# Side-chain changes in a minibinder against a PTS EIIA type-4 domain

The target, a PTS EIIA type-4 domain-containing protein from Lactobacillaceae, or possibly one domain of it: MVNILLLSHGPFCEGLLASLEMIAGPQKNIQALQLHAGQSPDDYRDKVDEALVALRGETMVFIDLKGGTPYNTAGFLKSKYSFDLITGMNLPMLISVLTMRTEESSVAELSKIALDPLNAGIELINLSENGGKKHAKLSLNKD

The starting minibinder, of 85 residues: SRLERYKAMLEADPEAAYTQIEEDQDAVMKHWFAEPGEEGAENVPPPGELSEEQLAELKEFFDTFDEIQAEPIYQEAMRRVLRRQ

A model of the two together, with the target as the first chain:
Amino acid sequence: MVNILLLSHGPFCEGLLASLEMIAGPQKNIQALQLHAGQSPDDYRDKVDEALVALRGETMVFIDLKGGTPYNTAGFLKSKYSFDLITGMNLPMLISVLTMRTEESSVAELSKIALDPLNAGIELINLSENGGKKHAKLSLNKD
Amino acid sequence: SRLERYKAMLEADPEAAYTQIEEDQDAVMKHWFAEPGEEGAENVPPPGELSEEQLAELKEFFDTFDEIQAEPIYQEAMRRVLRRQ
């Protein structure tokens, strides 16, 4: 099963994991490692290295954003470990990845799911249309 | 040092320095971690096969990025550049 590691400035990755588990139930092969306020980059790198050395199988690393210490840490550790690195993680993205993950899944397949714009969950909800005009009755009687 | 050079660049022209530091970071990532099939991928050392000197150089790059990106002048330059885009 592909391992998933969530890295972030502060508790964002912990909150994502908690919300994921509220929605989808307990998850295997996923952990969150936050950069604590005041934590040195060297100490954080040691913690992430320890997590990576303990993993068996393929790994994906998700981070909050490009740049900053979580990104720099993952960048350096690509010198020691093989993993896909994905930035800009969000809850819909992670739900899609975890929902599609099986024992047979590859990192390449799951990275494709994570990067699919349809799975980003970013949508303008058009309340003017729902509020009383273009709410046309769609007929599904086409064959 | 690279850190001292970056600090001097930020003092002289913050927005140009921000852009150059970001380009340097992207270049480090691209050079060392190109994916199979990408241009330059044949020059990528496998994980765990970097020399001690290469690892020390990479560590110095990322330590420098950690330090310079925490500077208020860098963060202000970043905000100005992003607003312009």

The site centres on a helical stretch of the target that presents Thr69, Tyr71, Asn72, Gly75, Phe76, Lys78 and Ser79. Pro41, Asp42, Arg45 and Lys66 border it, and beyond Lys80 it runs into a loop bearing Tyr81 and Ser82. The binder covers this surface with its second and third helices and the loop between them.

All structures and outcomes described here are predictions from a structural model, plausible but unverified by measurement. Each round makes one or more changes to the incumbent, the best design up to that point.

## Round 1: G48E

Gly48, in the binder's loop, forms a backbone-to-backbone hydrogen bond with target Ser79. Following G48E, the complex is predicted to be less stable. Glu48 holds no lasting contact, and the neighbouring Pro47 shifts from target Lys80, Tyr81 and Ser82 onto Ser79. Glycine probably permits a backbone shape that glutamate disfavours.

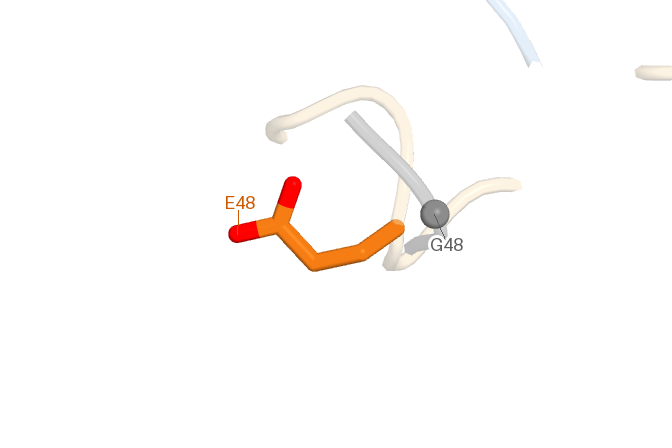
G48E with the old binder laid onto the new pose, old side chain gray and new orange; target residues, blue in close-ups, are too distant to appear here. Only one of the repeated predictions is pictured each time, with dashes for its possible hydrogen bonds; the text counts only contacts that most of the models share.

## Round 2: D26A+K59H

Asp26, in binder helix 2, forms a salt bridge with target Lys66. Lys59, in helix 3, pairs with target Asp42 and lies against Phe76 and the like-charged Arg45. The D26A+K59H variant is modelled to engage the target less strongly than the incumbent does.

Ala26 loses contact, while His59 hydrogen-bonds to target Arg45 and stays on Phe76. Binder Asp66 gains a salt bridge to that arginine, but this apparently cannot repay the lost charge pairs.

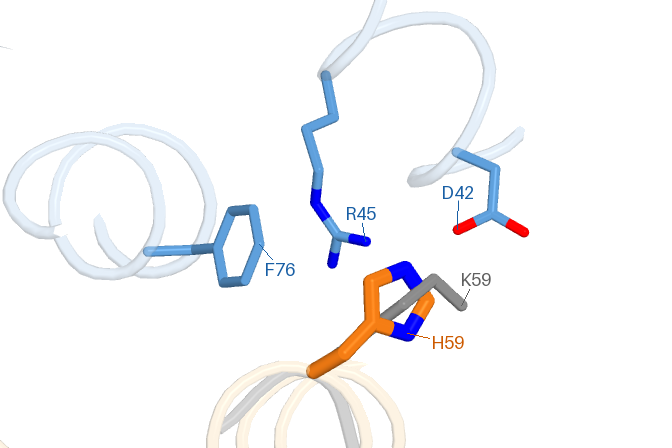
K59H with target Asp42, Arg45 and Phe76.

## Round 3: F33L+F62I

Phe33, in binder helix 2, rests on target Lys78, and Phe62, in helix 3, covers target Asn72, Gly75 and Phe76. With F33L+F62I, predicted binding stays about level, and the incumbent is retained.

Leu33 reaches target Gly75, Lys78 and Ser79, whereas Ile62 keeps Asn72 and Phe76 but leaves Gly75. Binder Glu35 and Asp66 gain salt bridges to target Lys78 and Arg45, respectively. In this combination, aliphatic side chains seem adequate substitutes for the rings.

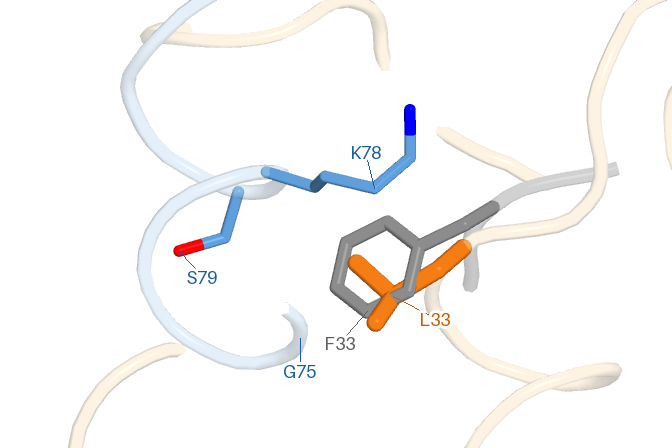
F33L with target Gly75, Lys78 and Ser79.

## Round 4: F33I+K59N

Binder Phe33 lies on target Lys78, and binder Lys59 meets Asp42, Arg45 and Phe76. Following F33I+K59N, the computed complex is less stable. Ile33 touches target Gly75 and Lys78, while Asn59 hydrogen-bonds to Arg45 and keeps Phe76. As in round 2, the salt bridge to target Asp42 disappears, a possible cause that neither round isolates.

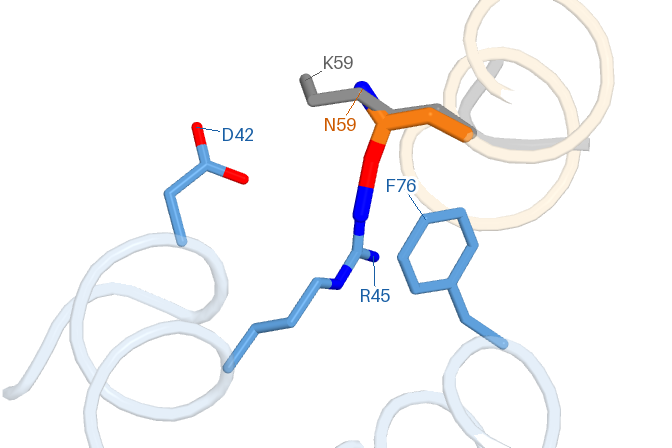
K59N with target Asp42, Arg45 and Phe76.

## Round 5: L58R

Leu58, in binder helix 3, sits against target Phe76. When L58R is made, predicted binding falls sharply. The variant cannot be placed reliably on the target, so its contacts are uncertain. A long, charged side chain is presumably a poor replacement for a compact hydrophobic one beside this ring.

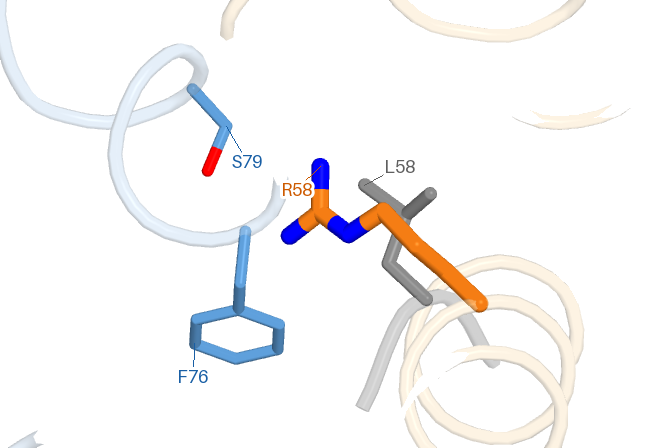
L58R with target Phe76 and Ser79.

## Round 6: E35D+L58K

Glu35, in the binder's loop, has no regular partner in the incumbent, while Leu58 contacts target Phe76. Following E35D+L58K, the complex is expected to be less stable.

Asp35 remains unengaged. Lys58 stays against target Phe76 and hydrogen-bonds to Ser79 and the backbone of Gly75 and Phe76, and binder Phe33 picks up target Phe83. The new bonds may not cover the cost of drawing a charge out of water, a reading consistent with L58R.

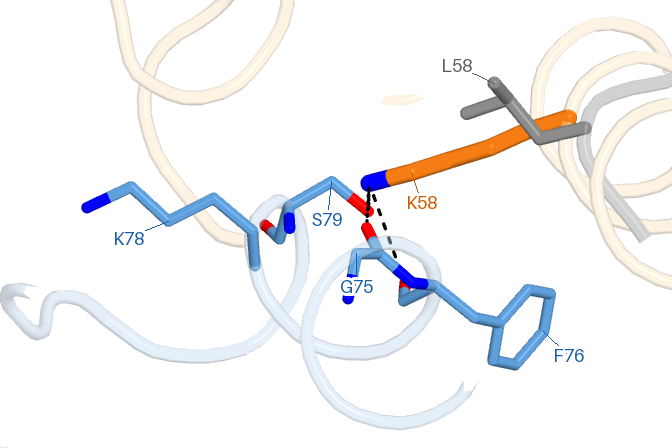
L58K with target Gly75, Phe76, Lys78 and Ser79.

## Round 7: P47Y

Pro47, in the binder's loop, nestles against target Lys80, Tyr81 and Ser82. The P47Y variant is predicted to engage the target less strongly than the incumbent. Tyr47 keeps target Tyr81 and Ser82 and trades Lys80 for Lys78. Since contact is largely preserved, the penalty may come from losing proline's restraint on the loop.

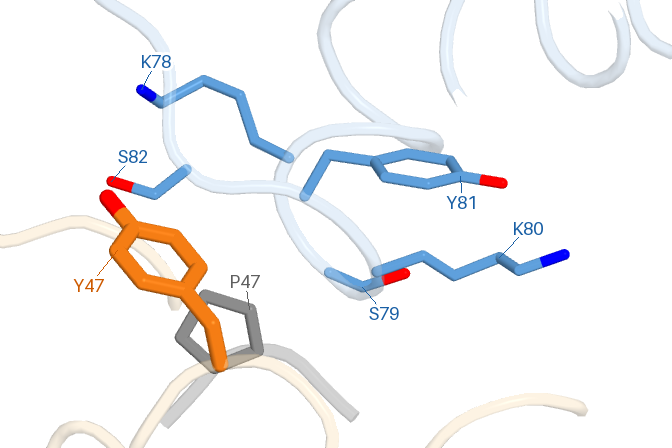
P47Y with the target stretch from Lys78 to Ser82.

## Round 8: D66Y

Asp66, in binder helix 3, fits against target Pro41, Thr69 and Asn72, hydrogen-bonding to the threonine and asparagine. With D66Y, modelled binding drops steeply. Tyr66 still touches target Pro41 and Thr69 but loses the hydrogen bonds and all contact with Asn72. Binder Gln69 gains a bond to the backbone of target Gly67, yet the ring seems too bulky for this polar spot.

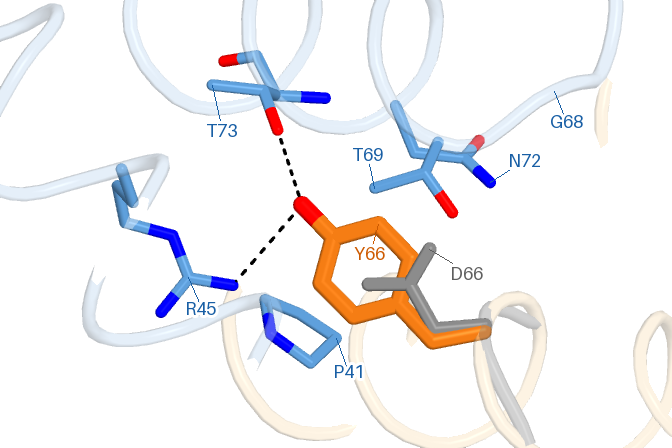
D66Y with target residues including Pro41, Arg45, Thr69 and Asn72.

## Round 9: F33Y+F62N

Binder Phe33 contacts target Lys78, and binder Phe62 spans Asn72, Gly75 and Phe76. Following F33Y+F62N, the predicted complex is less stable. Tyr33 lies along target Gly75, Lys78 and Ser79 and bonds to the glycine's backbone, but Asn62 only grazes Asn72 and Phe76. Given round 3, lost hydrophobic packing at binder position 62 is the likelier cause.

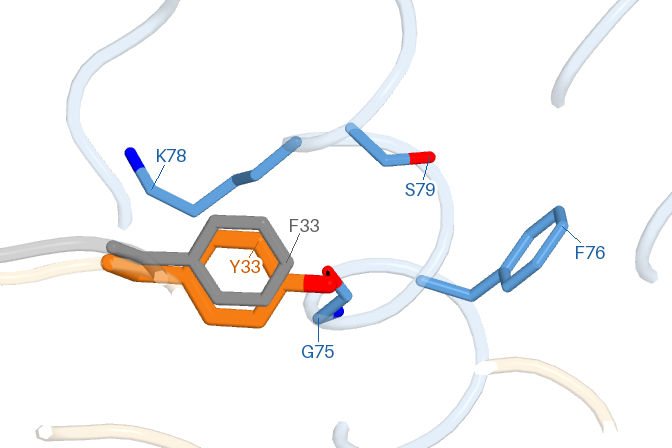
F33Y with target Gly75, Phe76, Lys78 and Ser79.

## Round 10: D66Y+Q69G

Asp66 and Gln69, in binder helix 3, both hydrogen-bond to target Asn72, and the aspartate also meets Pro41 and Thr69. The D66Y+Q69G variant is computed to engage the target far less strongly than the incumbent.

Tyr66 again retains only target Pro41 and Thr69, Gly69 has no steady partner, and binder Pro47 slips off target Lys80. Because D66Y is already so costly alone, the contribution of Q69G remains unclear.

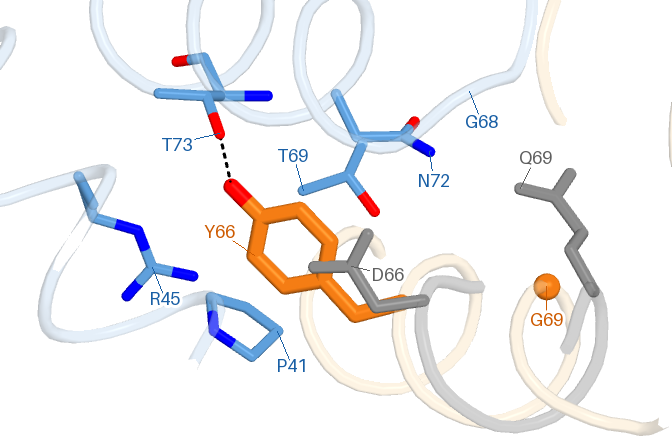
D66Y+Q69G with target residues including Pro41, Thr69 and Asn72.

## Round 11: L58I+R84S

Binder Leu58 touches target Phe76, whereas Arg84, in binder helix 4, makes no sustained contact. With L58I+R84S, predicted binding goes up, and the variant becomes the incumbent.

Ile58 meets the same ring and Ser84 stays unengaged, so the contacts do not explain the gain. Isoleucine does preserve the hydrophobic character that arginine and lysine gave up, but either change could be responsible.

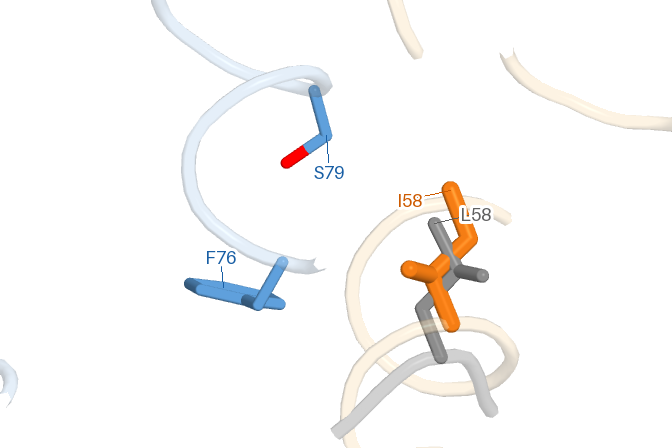
L58I with target Phe76 and Ser79.

## Round 12: L50Y

Leu50, in the binder's loop, only brushes target Ser79. Following L50Y, the modelled complex is more stable, and the change is carried forward. Tyr50 settles against that serine, its broad ring probably filling space that leucine leaves open.

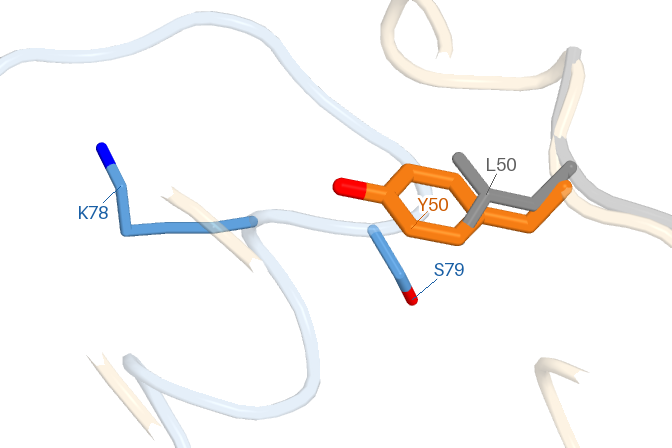
L50Y with target Lys78 and Ser79.

## Round 13: Q25F+M29Y

In binder helix 2, Gln25 lies on target Tyr71 and hydrogen-bonds to Asn72, while Met29 covers Tyr71 and Gly75. The Q25F+M29Y variant is predicted to engage the target much more weakly than the incumbent.

Phe25 touches target Tyr71 and Asn72 without the hydrogen bond, and Tyr29 abandons methionine's partners for target Lys78. The lost bond and the poor fit of rigid rings against the target helix may both contribute.

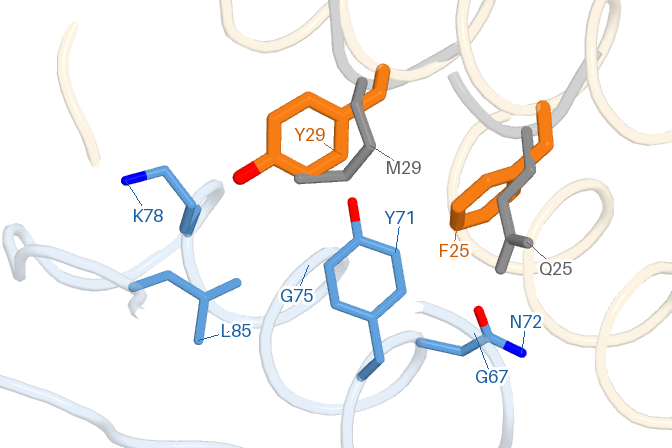
Q25F+M29Y with target residues including Tyr71, Asn72, Gly75 and Lys78.

## Round 14: T19I

Thr19, in binder helix 2, has no persistent contact with the target. When T19I is made, expected binding stays roughly where it was, and the change is not kept. Ile19 finds no partner either, which probably explains the indifference.

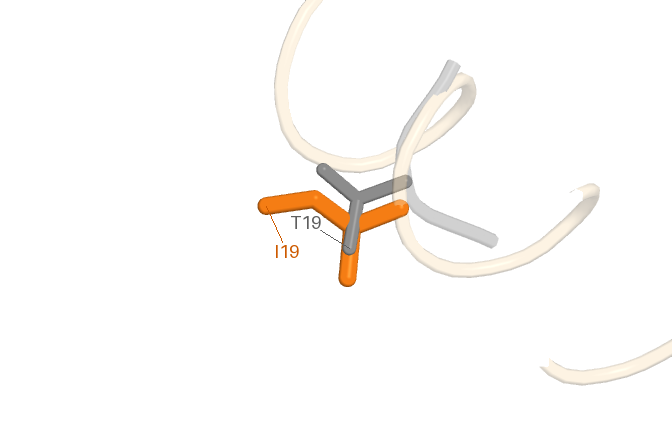
T19I, with no target residue near enough to be drawn.

## Round 15: Y50F

Binder Tyr50 rests on target Ser79. Following Y50F, which removes only the hydroxyl, the complex is predicted to be about equally stable, and tyrosine stays. Phe50 keeps the serine contact, although binder Met29 loses target Tyr71. The benefit in round 12 therefore seems to come from the ring itself.

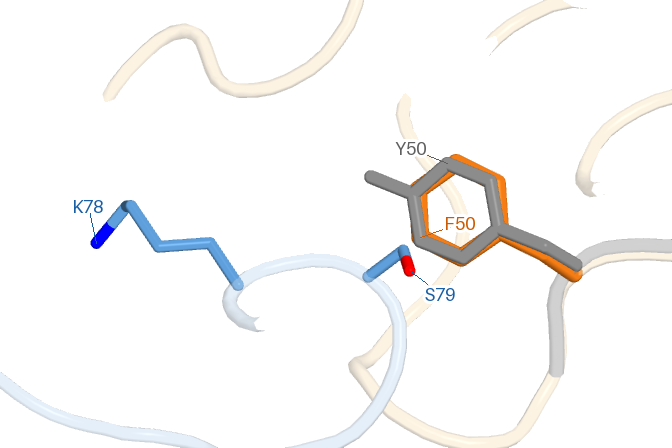
Y50F with target Lys78 and Ser79.

## Round 16: K30L+F65M

Lys30, in binder helix 2, lacks a steady target partner, and Phe65, in helix 3, just skims target Asn72. The K30L+F65M variant is modelled to engage the target more strongly than the incumbent, and replaces it.

Leu30 is likewise unengaged and Met65 equally marginal, leaving the gain unexplained by contacts. An effect on the binder's own packing is conceivable, from either change or both.

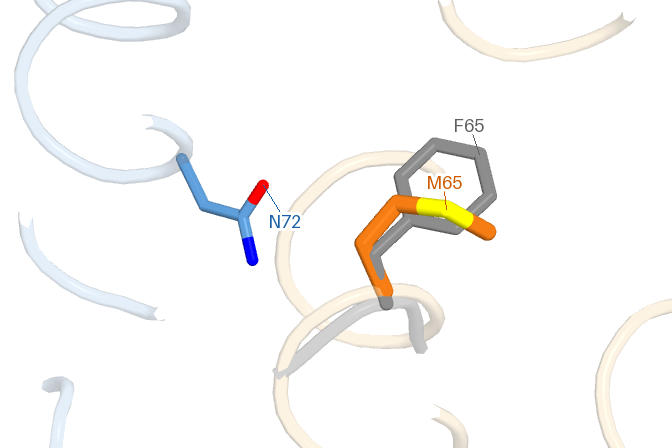
F65M with target Asn72.

## Round 17: P47G+F62L

Binder Pro47 meets target Lys80, Tyr81 and Ser82, and binder Phe62 covers Asn72, Gly75 and Phe76. With P47G+F62L, computed binding goes down by a wide margin.

Gly47 loses its hold, binder Gly48 loses its backbone bond to target Ser79, and Leu62 keeps only target Phe76, although binder Lys59 gains a salt bridge to Asp42. Isoleucine at position 62 is tolerated in round 3, so a slackened loop is the stronger suspect, perhaps compounded by leucine's smaller footprint.

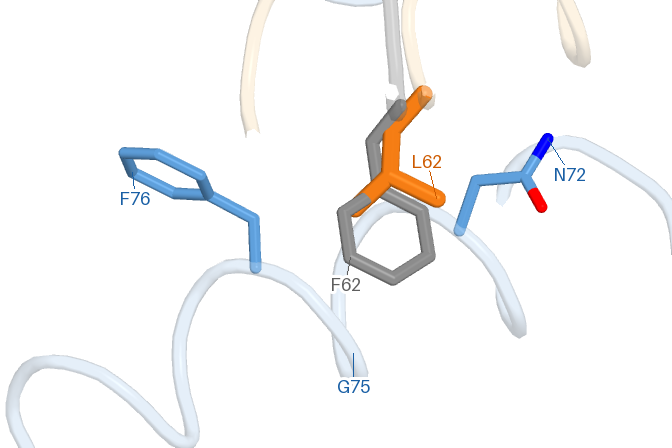
F62L with target Asn72, Gly75 and Phe76.

## Round 18: D66Q

In the incumbent, Asp66 forms a salt bridge with target Arg45, alongside its packing against Pro41 and hydrogen bonds to Thr69 and Asn72. Following D66Q, the predicted complex is far less stable. Gln66 keeps target Pro41 and the bond to Thr69 but loses Arg45 and Asn72. Taken with D66Y, this suggests that polarity is insufficient and that aspartate's short reach, its charge or both are needed.

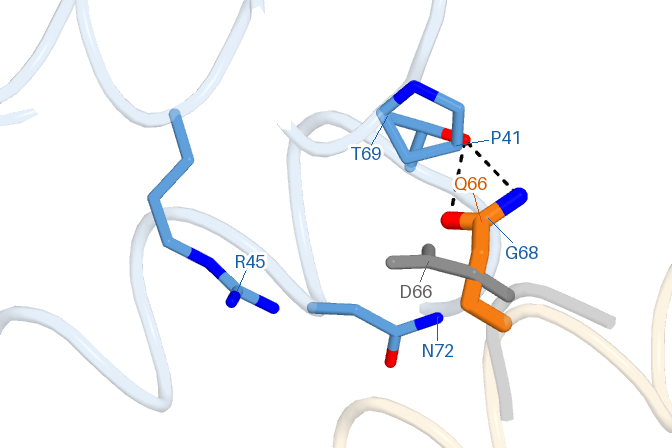
D66Q with target Pro41, Arg45, Gly68, Thr69 and Asn72.

## Round 19: Q25H+P47D

Binder Gln25 touches target Tyr71 and bonds to Asn72, while binder Pro47 lies against Lys80, Tyr81 and Ser82. The Q25H+P47D variant is expected to engage the target less strongly than the incumbent.

His25 reproduces glutamine's contacts, but Asp47 makes none that last. The backbone bond from binder Gly48 to target Ser79 disappears, as does a salt bridge that the incumbent's Glu35 now makes with target Lys78. These losses point to the loop change, without isolating it.

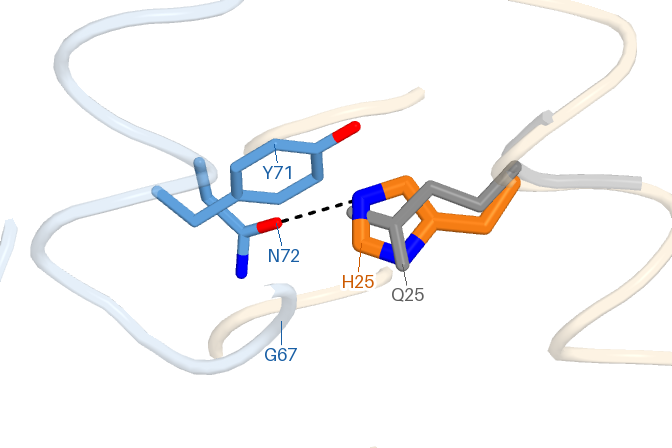
Q25H with target Gly67, Tyr71 and Asn72.

## The final design and the target's preferences

The best design is the incumbent from round 16, which carries K30L+L50Y+L58I+F65M+R84S. It is predicted to bind far better than the start, and its interface is modelled with confidence.

Its sequence is: SRLERYKAMLEADPEAAYTQIEEDQDAVMLHWFAEPGEEGAENVPPPGEYSEEQLAEIKEFFDTMDEIQAEPIYQEAMRRVLRSQ

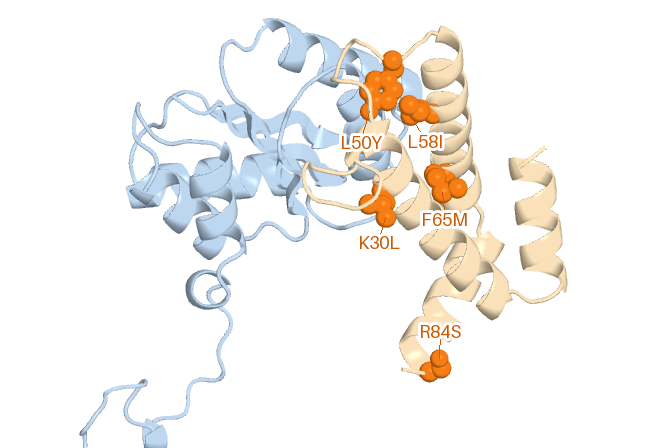
The whole final complex, with the target pale blue, the binder pale orange and side chains that differ from the start as orange spheres.

The predictions favor a binder that meets target Asn72 with polar side chains. Central among these is Asp66, which also engages target Thr69 and Arg45 and tolerates neither tyrosine nor glutamine in its place. Binder Gln25 and Gln69 add hydrogen bonds to the same asparagine. Around them, binder Asp26, Glu35 and Asp63 pair with target Lys66, Lys78 and Arg45, respectively, although none is tested alone.

Over target Gly75 and Phe76, the predictions favor hydrophobic cover from binder Met29, Phe33, Ile58 and Phe62, with some latitude for aliphatic residues at 33 and 62. Lys59 is worth retaining, on the evidence of paired changes only. Along target Ser79 to Ser82, they favor a binder loop with Pro47, Gly48 and an aromatic ring at 50.

The changes to avoid in the binder, by the same predictions, are a positive charge at 58, a small polar residue at 62, bulky rings at 25 and 29 together, and replacement of Pro47, Gly48 or Asp66.